Engineer: The starting design is a nanobody against an N-acetyltransferase from Sphingobacteriaceae, possibly one domain of it.

Target: MYAISLIETGHSGLFLAKTALETVGTLSFRISGPRRITVEGLTFQPGLVHRRIAHQLLDALHRYAYEADAFIHFQCPKAKAINDHQIAQELRGLALPASAVA

Nanobody: QVQLVESGGGLVQPGGSLRLSCAASGFTFSNAWMNWYRQVPGQGLEWVTSISPDGTTYYADSVKGRFTVSRDNPKSTVSLQMNSLKPEDTGVYYCMALVGYYNRRYHWGQGTQVTVSS

Predicted starting complex, target first:
């Protein structure tokens, strides 16, 4: 797992995914209105497998939004696509045994 | 609190159509992923379709081209148009809301029966 940190300045924020040596990914956002967070960018260090980095950054964003009681909107198509694919795959794989529903 | 109420189920002949509706309350509907699952007796739940907060749709292969999910955010409703129904579509259809992805809060309706039979 990567270490996730947050830098906030005014109405902007940046999540950083780090190893002991370097930043390997970032997710940038702004506070775009009452209880609204807009994701502006998602970056990765070249040559890395992006899926785990993206998942950790997006999990941190979802936690931040939950604690702020805020809605997440995307202006970054890459971030939106990764976020939505992750959620859709979880929903597709959700299953309950027949005894739990019947 | 959170409530999801399905309606529109019934008995239809093969090849027929039904439209299911799910009325939602107790949460911010426009931020939730809305979903339909179905249960055949003696089997677990089968995912049918999902619709994202901004209206992007996802379908199980078994229903693609026959079913259409839609949402009306001002009315806090999600609908499932089911066309060209087959006997294997028979089951209890559940509306489900994913509210708060961080804590994986799933909220389920009570279900509505769909029976496709001659």
């Amino acid at each position: 797992m990567y270490a996730i940190s947050l830098i906030e300045t005014g109405h902007s924020g940046l999540f950083l995914a780090k190893t002991a040596l370097e930043t390997v990914g970032t997710l940038s956002f702004r506070i775009s209105g009452p209880r609204r967070i807009t994701v502006e960018g998602l970056t990765f260090q070249p040559g890395l497998v992006h899926r785990r980095i993206a998942h950790q950054l997006l999990d941190a964003l979802h936690r931040y939004a939950y604690e702020a009681d805020a809605f997440i909107h995307f202006q970054c198509p890459k971030a939106k696509a990764i976020n939505d694919h992750q959620i859709a795959q979880e929903l597709r794989g959700l299953a309950l045994p027949a005894s739990a529903v019947a | 609190q959170v409530q999801l109420v399905e309606s529109g189920g019934g008995l239809v002949q093969p090849g027929g159509s039904l439209r299911l509706s799910c009325a939602a309350s107790g949460f911010t509907f426009s931020n939730a992923w809305m979903n339909w699952y179905r249960q055949v007796p003696g089997q677990g739940l089968e995912w049918v379709t999902s619709i994202s907060p901004d209206g992007t749709t996802y379908y199980a292969d078994s229903v693609k081209g026959r079913f259409t999910v839609s949402r009306d955010n001002p009315k806090s409703t999600v609908s499932l148009q089911m066309n060209s129904l087959k006997p294997e579509d028979t089951g209890v259809y559940y509306c489900m809301a994913l509210v708060g992805y961080y804590n994986r809060r799933y909220h389920w309706g009570q279900g509505t029966q769909v029976t496709v039979s001659s």

How does it sit?

Analyst: All structures and binding outcomes here are computational estimates, and none has been measured. Numbering runs sequentially along each chain, without an antibody scheme.

The nanobody covers a mostly helical surface. Its Trp33 lies against target Asp84, Ile87, Ala88 and Leu91, and its Asn35, Trp47 and Leu98 also meet Leu91. In CDR2, Asp54 forms a salt bridge with target Lys80. In CDR3, Tyr101, Arg104 and Tyr106 make polar contacts with target Glu90, while Tyr102 rests on target His62, Arg63 and Tyr66.

Engineer: What does Met96Asn/Tyr106Trp do to the nanobody?

Analyst: It is predicted to diminish binding. In CDR3, Trp106 trades the tyrosine's hydrogen bond to target Glu90 for broader packing across Glu90, Leu91 and Leu94. Asn96 gives up methionine's faint contact with Leu91. A polar group beside these leucines may be unfavorable, but the edits can't be separated. The starting sequence remains the working design.

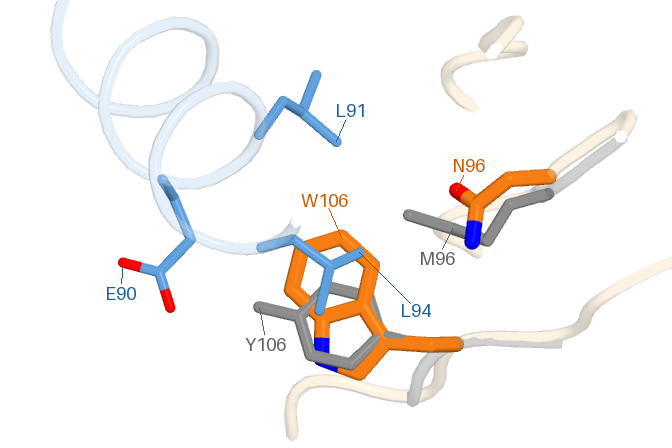
Tyr106Trp and Met96Asn beside target Glu90, Leu91 and Leu94, with old side chains gray, new ones orange and target residues blue. In every panel, a dashed line is a polar contact in that particular model; a bond that most other predictions lack is treated as absent in the text.

Engineer: And Tyr58Met/Tyr102Ile?

Analyst: That pair is expected to hurt. Met58 in CDR2 still meets target Ala88, but Ile102 loses target His62 while keeping Arg63 and Tyr66. A short, branched side chain may cover this patch less well than a ring.

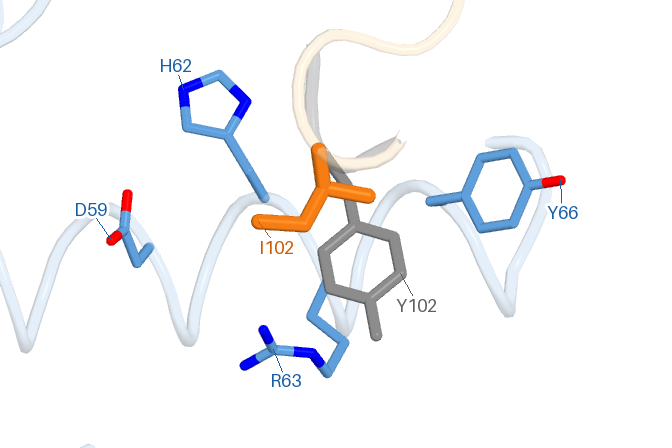
Tyr102Ile with target His62, Arg63 and Tyr66.

Engineer: How about Thr28Tyr/Ser50Met/Asp54Glu/Tyr58Asn?

Analyst: It is predicted to destabilize the complex severely, which the contacts don't readily explain. Tyr28 makes no lasting contact, Met50 adds packing on target Ala88 and Leu91, and Glu54 keeps the Lys80 salt bridge. Asn58 exchanges Ala88 for a hydrogen bond to target Arg92. Binder Trp33 also loses Ala88, perhaps crowded by the methionine.

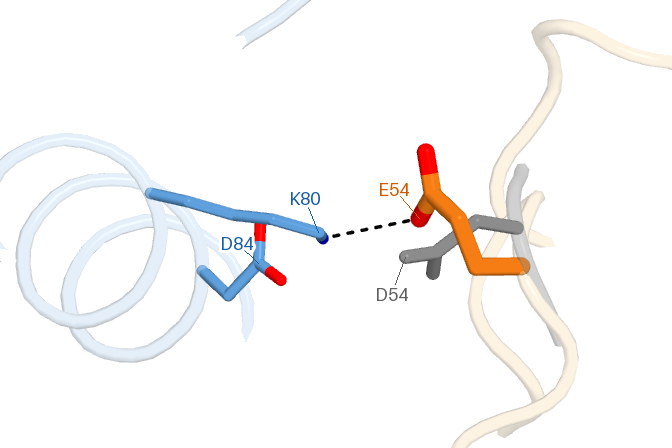
Asp54Glu near target Lys80 and Asp84.

Engineer: What happens with Thr28Ile/Tyr58His/Tyr101Ser/Asn103Phe?

Analyst: Binding is predicted to diminish. The nanobody shifts, and Ser101 has only a backbone hydrogen bond to target His62, where tyrosine packed on His62 and Ile87 and bonded to Gln86 and Glu90. Losing that ring is a plausible cause. His58 and Phe103 keep their predecessors' partners, and Ile28 merely grazes target Phe71.

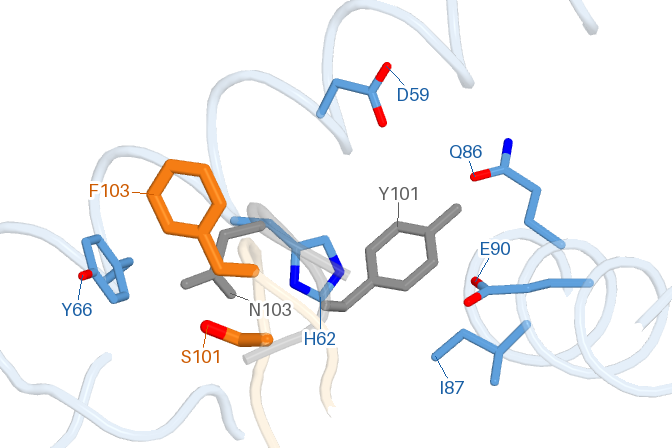
Tyr101Ser and Asn103Phe with target His62, Tyr66, Gln86, Ile87 and Glu90.

Engineer: And Thr28Met/Asn31Val/Asp54Leu/Tyr102Leu?

Analyst: This is expected to hurt badly. Leu54 touches target Lys80 but cannot pair with its charge, and Leu102 leaves His62 and Arg63, just brushing Tyr66 and Asp69. Val31 loses target Phe71, which Met28 hardly reaches. Binder Tyr101 also drops its hydrogen bonds, so the damage may be spread widely.

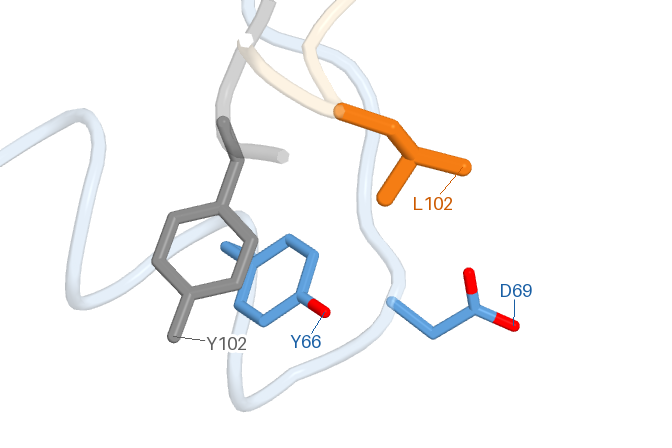
Tyr102Leu near target Tyr66 and Asp69, with the old binder laid onto the new pose.

Engineer: What about Asn31Met/Trp33Val/Asn35Phe/Asn103Phe?

Analyst: It is predicted to destabilize the complex greatly. No reliable pose emerges, so the new contacts are unknown. In CDR1, valine probably cannot span tryptophan's patch from target Asp84 to Leu91, and Phe35 may crowd Leu91.

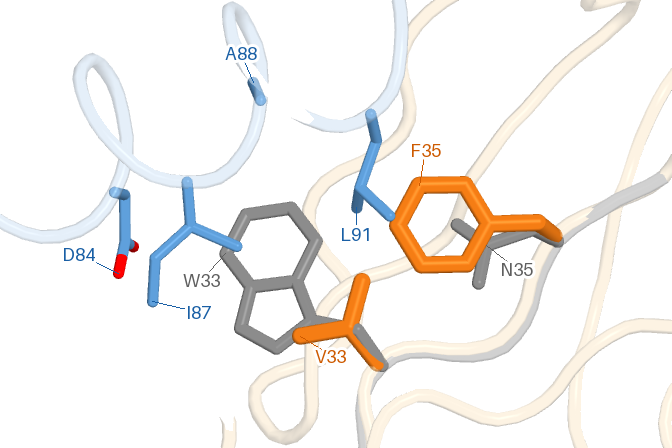
Trp33Val and Asn35Phe laid onto the earlier pose, beside target Asp84, Ile87, Ala88 and Leu91.

Engineer: How does Ser50Gln/Tyr101Leu/Tyr102Gln/Asn103Leu fare?

Analyst: A steep drop in binding is predicted, and the nanobody's placement is uncertain. Both CDR3 rings that flanked target His62 are gone, which could account for it, though no single edit is isolated.

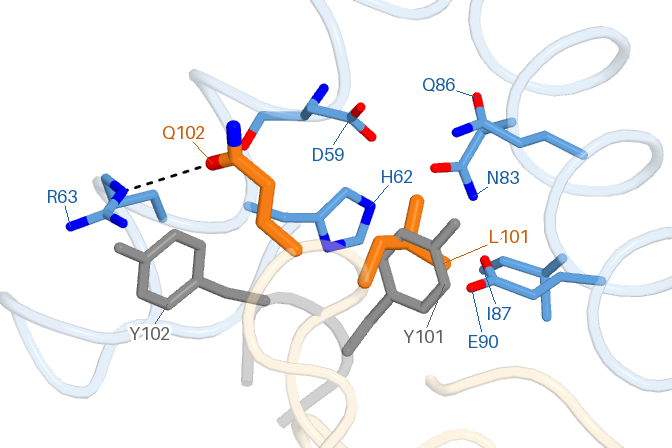
Tyr101Leu and Tyr102Gln with target His62, Arg63, Gln86, Ile87 and Glu90.

Engineer: And Tyr58Phe/Tyr101Asp?

Analyst: The combination is expected to hurt. Phe58 adds target Asp84 to its Ala88 contact. Asp101 keeps target His62 and bonds to the Ile72 backbone, but abandons Gln86, Ile87 and Glu90. A small acid seems ill suited to a site bordered by hydrophobic Ile87 and acidic Glu90.

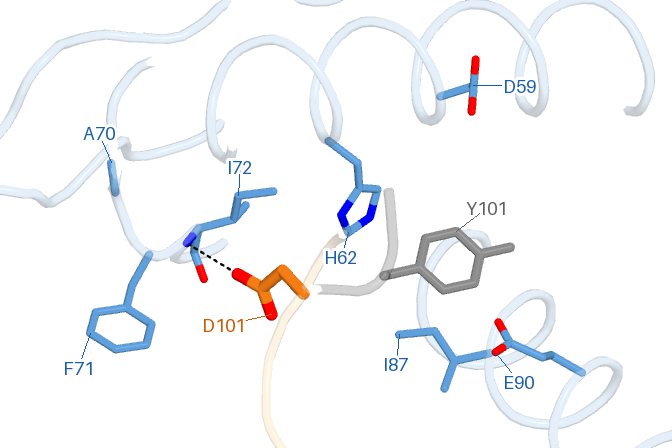
Tyr101Asp with target His62, Ile72, Ile87 and Glu90.

Engineer: What does Asn35Leu/Tyr58Arg/Leu98Ile/Asn103Thr do?

Analyst: It is predicted to diminish binding sharply, leaving no trustworthy pose. Binder positions 35 and 98 both met target Leu91, so reshaping them may spoil that fit. Arg58 could also bring positive charge near target Arg92.

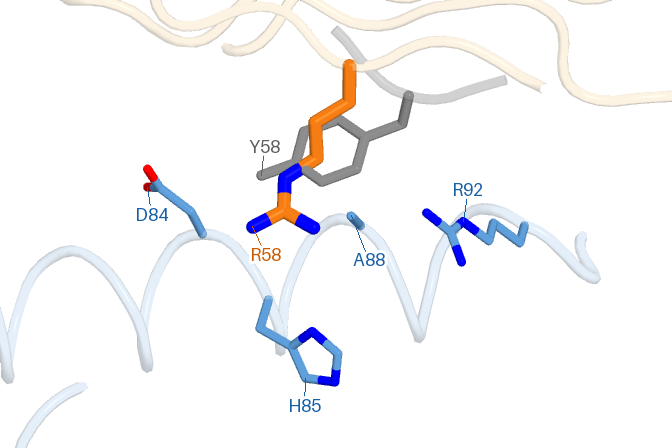
Tyr58Arg near target Asp84, Ala88 and Arg92.

Engineer: How about Tyr58Phe/Gly100Asn?

Analyst: This is predicted to boost binding, and it becomes the working design. Phe58 again spreads from target Ala88 onto Asp84, and Asn100 meets target Tyr66, where glycine had no lasting contact. Binder Thr56 gains a hydrogen bond to Lys80, while Tyr106 loses its bond to Glu90. Either edit could be responsible, but the result suggests that Asp101 was the liability in the earlier Phe58 design.

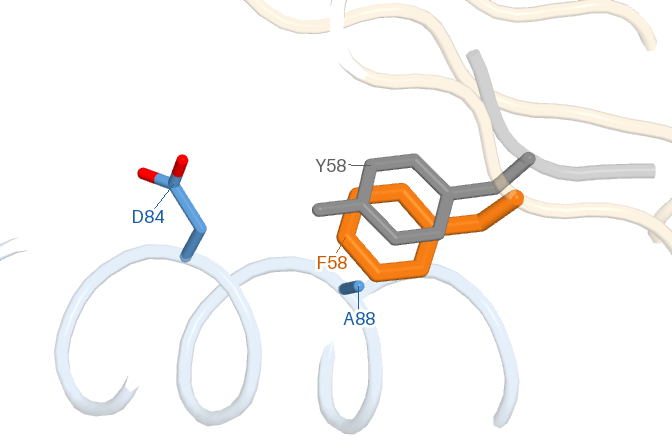
Tyr58Phe beside target Asp84 and Ala88.

Engineer: From there, what about Trp33Phe/Met96Trp/Tyr102Asn/Arg104Tyr?

Analyst: It is expected to hurt considerably, and no dependable pose is found. The edits shrink the ring over target Ile87 and Leu91, remove the ring on His62, Arg63 and Tyr66, and eliminate the charge paired with Glu90. Trp96 may also be too bulky.

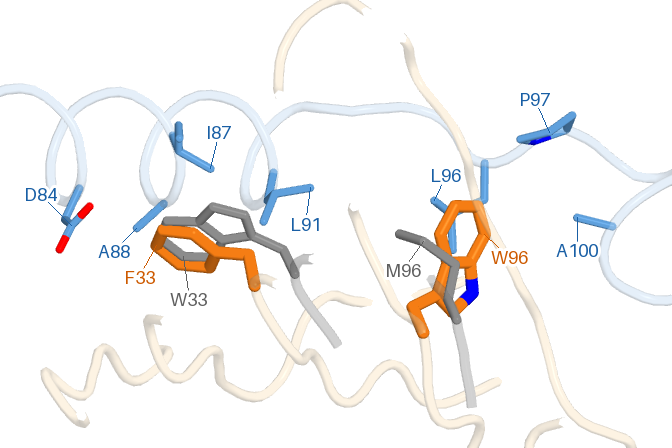
Trp33Phe and Met96Trp with target Asp84, Ile87, Ala88, Leu91 and Leu96.

Engineer: And Asn35Arg/Asp54Tyr/Tyr102Ile/Tyr106Gly?

Analyst: The complex is predicted to be strongly destabilized. The nanobody repositions, with Tyr54 trading the salt bridge for packing on target Phe74 and Lys80 and a bond to the Ile72 backbone. Arg35 bonds to the target's Leu91 backbone, while framework Tyr37 stops doing so. Ile102 loses target Arg63, and Gly106 loses Leu94. The new contacts apparently cannot replace the old.

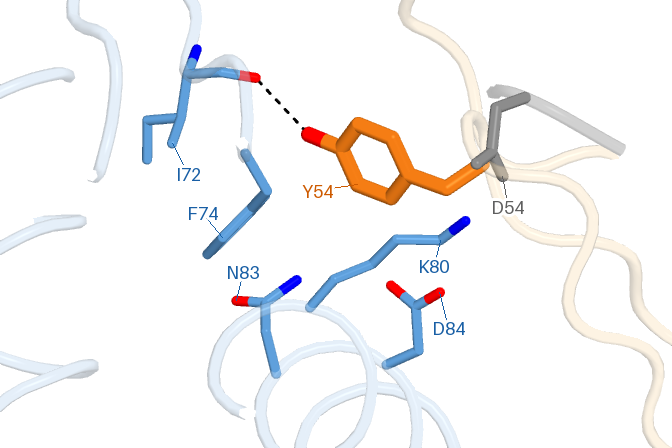
Asp54Tyr with target Ile72, Phe74 and Lys80.

Engineer: What happens with Trp33Leu/Tyr102Trp?

Analyst: Binding is predicted to diminish greatly. Trp102 keeps tyrosine's partners and adds target Asp59, whereas Leu33 holds only Leu91, giving up Asp84, Ile87 and Ala88. Binder Asn35 loses Leu91 too. The smaller side chain at 33 is the likelier cause, though Trp102 may contribute.

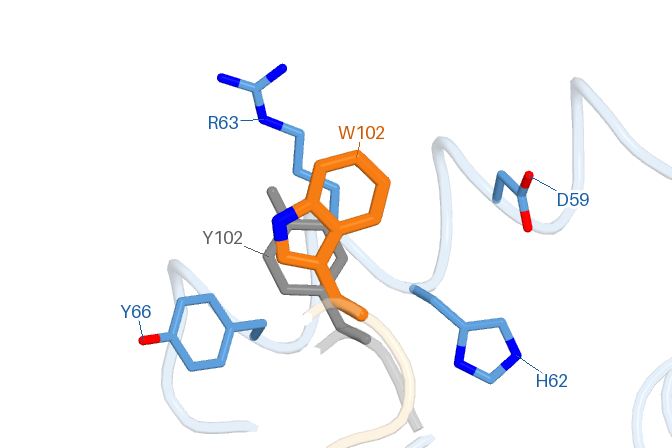
Tyr102Trp with target Asp59, His62, Arg63 and Tyr66.

Engineer: And Asn31Gly/Tyr102Phe/Asn103Leu/Arg105Glu?

Analyst: These are predicted to stabilize the complex, and they all enter the working design. Phe102 keeps target His62, Arg63 and Tyr66, suggesting that the hydroxyl is dispensable. Leu103 lays a nonpolar side chain on Tyr66, which asparagine was only skimming, while binder Asn100 eases away. Gly31 largely releases target Phe71, and binder Thr28 takes it up. Position 105 has no lasting contact before or after. Credit can't be assigned to one edit.

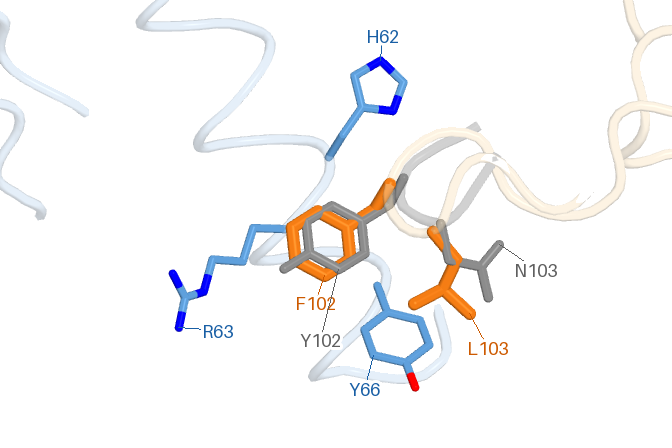
Tyr102Phe and Asn103Leu against target His62, Arg63 and Tyr66.

Engineer: How does Trp33Ser/Ser50Val/Leu103Phe/Tyr106Val fare?

Analyst: It is expected to hurt severely, with no convincing placement. Serine would leave much of the surface around target Ile87 and Leu91 uncovered, and Val106 may fall short of Leu94.

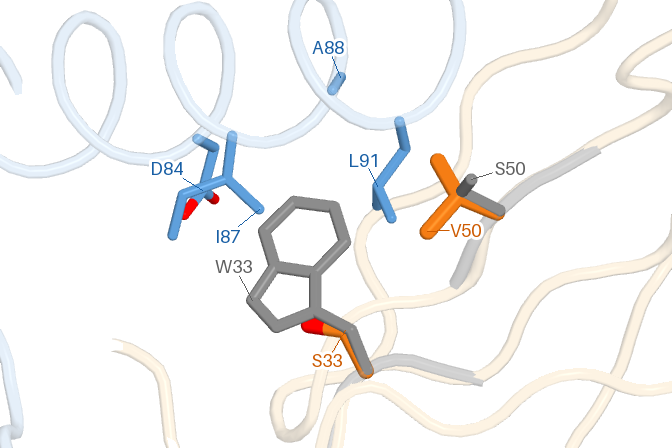
Trp33Ser and Ser50Val laid onto the earlier pose, near target Asp84, Ile87, Ala88 and Leu91.

Engineer: What about Asn100Asp/Tyr101Phe?

Analyst: Predicted binding is essentially unchanged, so the working design stays. Asp100 skims target Tyr66 as asparagine did. Phe101 loses the hydrogen bonds to target Gln86 and Glu90 but packs against both, along with His62 and Ile87. The ring seems to matter more than its hydroxyl.

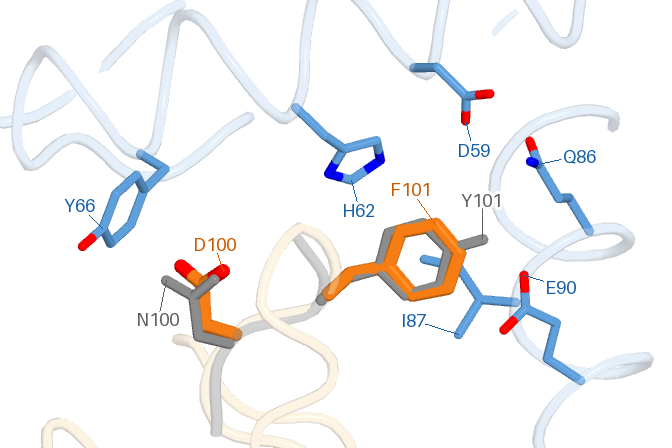
Tyr101Phe and Asn100Asp with target His62, Tyr66, Gln86, Ile87 and Glu90.

Engineer: And Trp33Arg/Asp54Gln/Phe102Ser/Tyr106Phe?

Analyst: A large loss of binding is predicted, and the pose is unresolved. Arg33 would put charge on a largely nonpolar patch, Gln54 cannot form the salt bridge to target Lys80, and Ser102 lacks the ring that covered His62, Arg63 and Tyr66. Any of these could contribute.

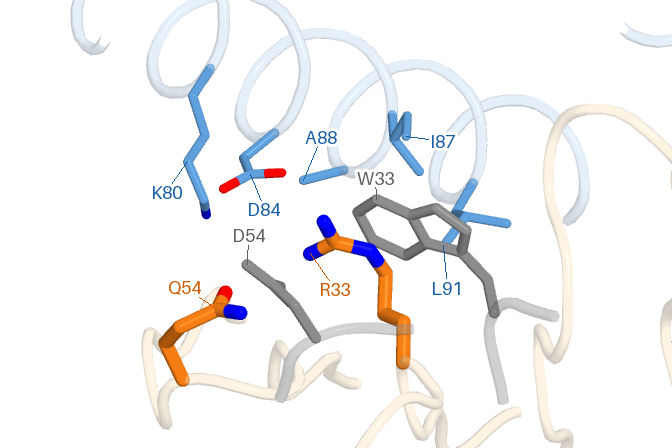
Trp33Arg and Asp54Gln near target Lys80, Asp84, Ile87 and Leu91.

Engineer: Which design comes out best?

Analyst: The one carrying Asn31Gly/Tyr58Phe/Gly100Asn/Tyr102Phe/Asn103Leu/Arg105Glu. It is predicted to bind far better than the start, with a confidently modelled interface.

Its sequence: QVQLVESGGGLVQPGGSLRLSCAASGFTFSGAWMNWYRQVPGQGLEWVTSISPDGTTFYADSVKGRFTVSRDNPKSTVSLQMNSLKPEDTGVYYCMALVNYFLREYHWGQGTQVTVSS

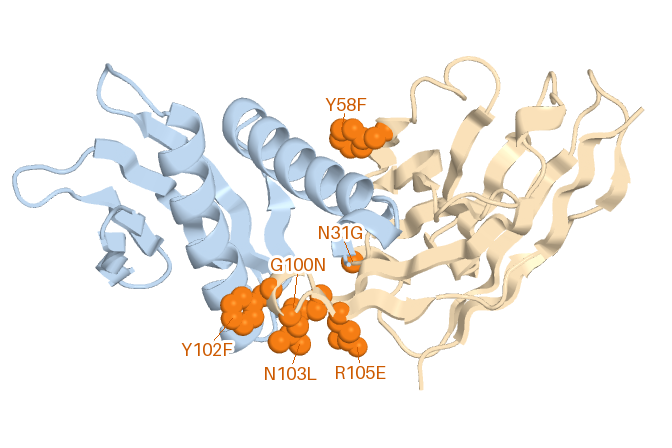
The final complex, with the target pale blue, the binder pale orange and side chains that differ from the start as orange spheres.

Engineer: So what does this target want from a binder?

Analyst: The predictions favor broad aromatic cover of its helices. Binder Trp33 spans target Asp84, Ile87, Ala88 and Leu91, supported by Phe58 on Asp84 and Ala88, with Asn35, Tyr37 and Leu98 around Leu91 and Tyr106 on Leu94. In CDR3, they favor tyrosine or phenylalanine at 101, between target His62 and Ile87, and the same at 102, across His62, Arg63 and Tyr66, with Leu103 also on Tyr66. The best design keeps binder Asp54 paired with target Lys80, and Arg104 with Glu90.

Every design that replaces Trp33 or Asn35, removes the ring at 101 or 102, or neutralizes 54 or 104 is predicted to bind worse. Those edits always come with others, so the individual lessons are inferences. Still, the predictions favor keeping the rings and charge pairs, refining the packing around them, and avoiding small or charged replacements for the aromatic side chains at 33, 101 and 102.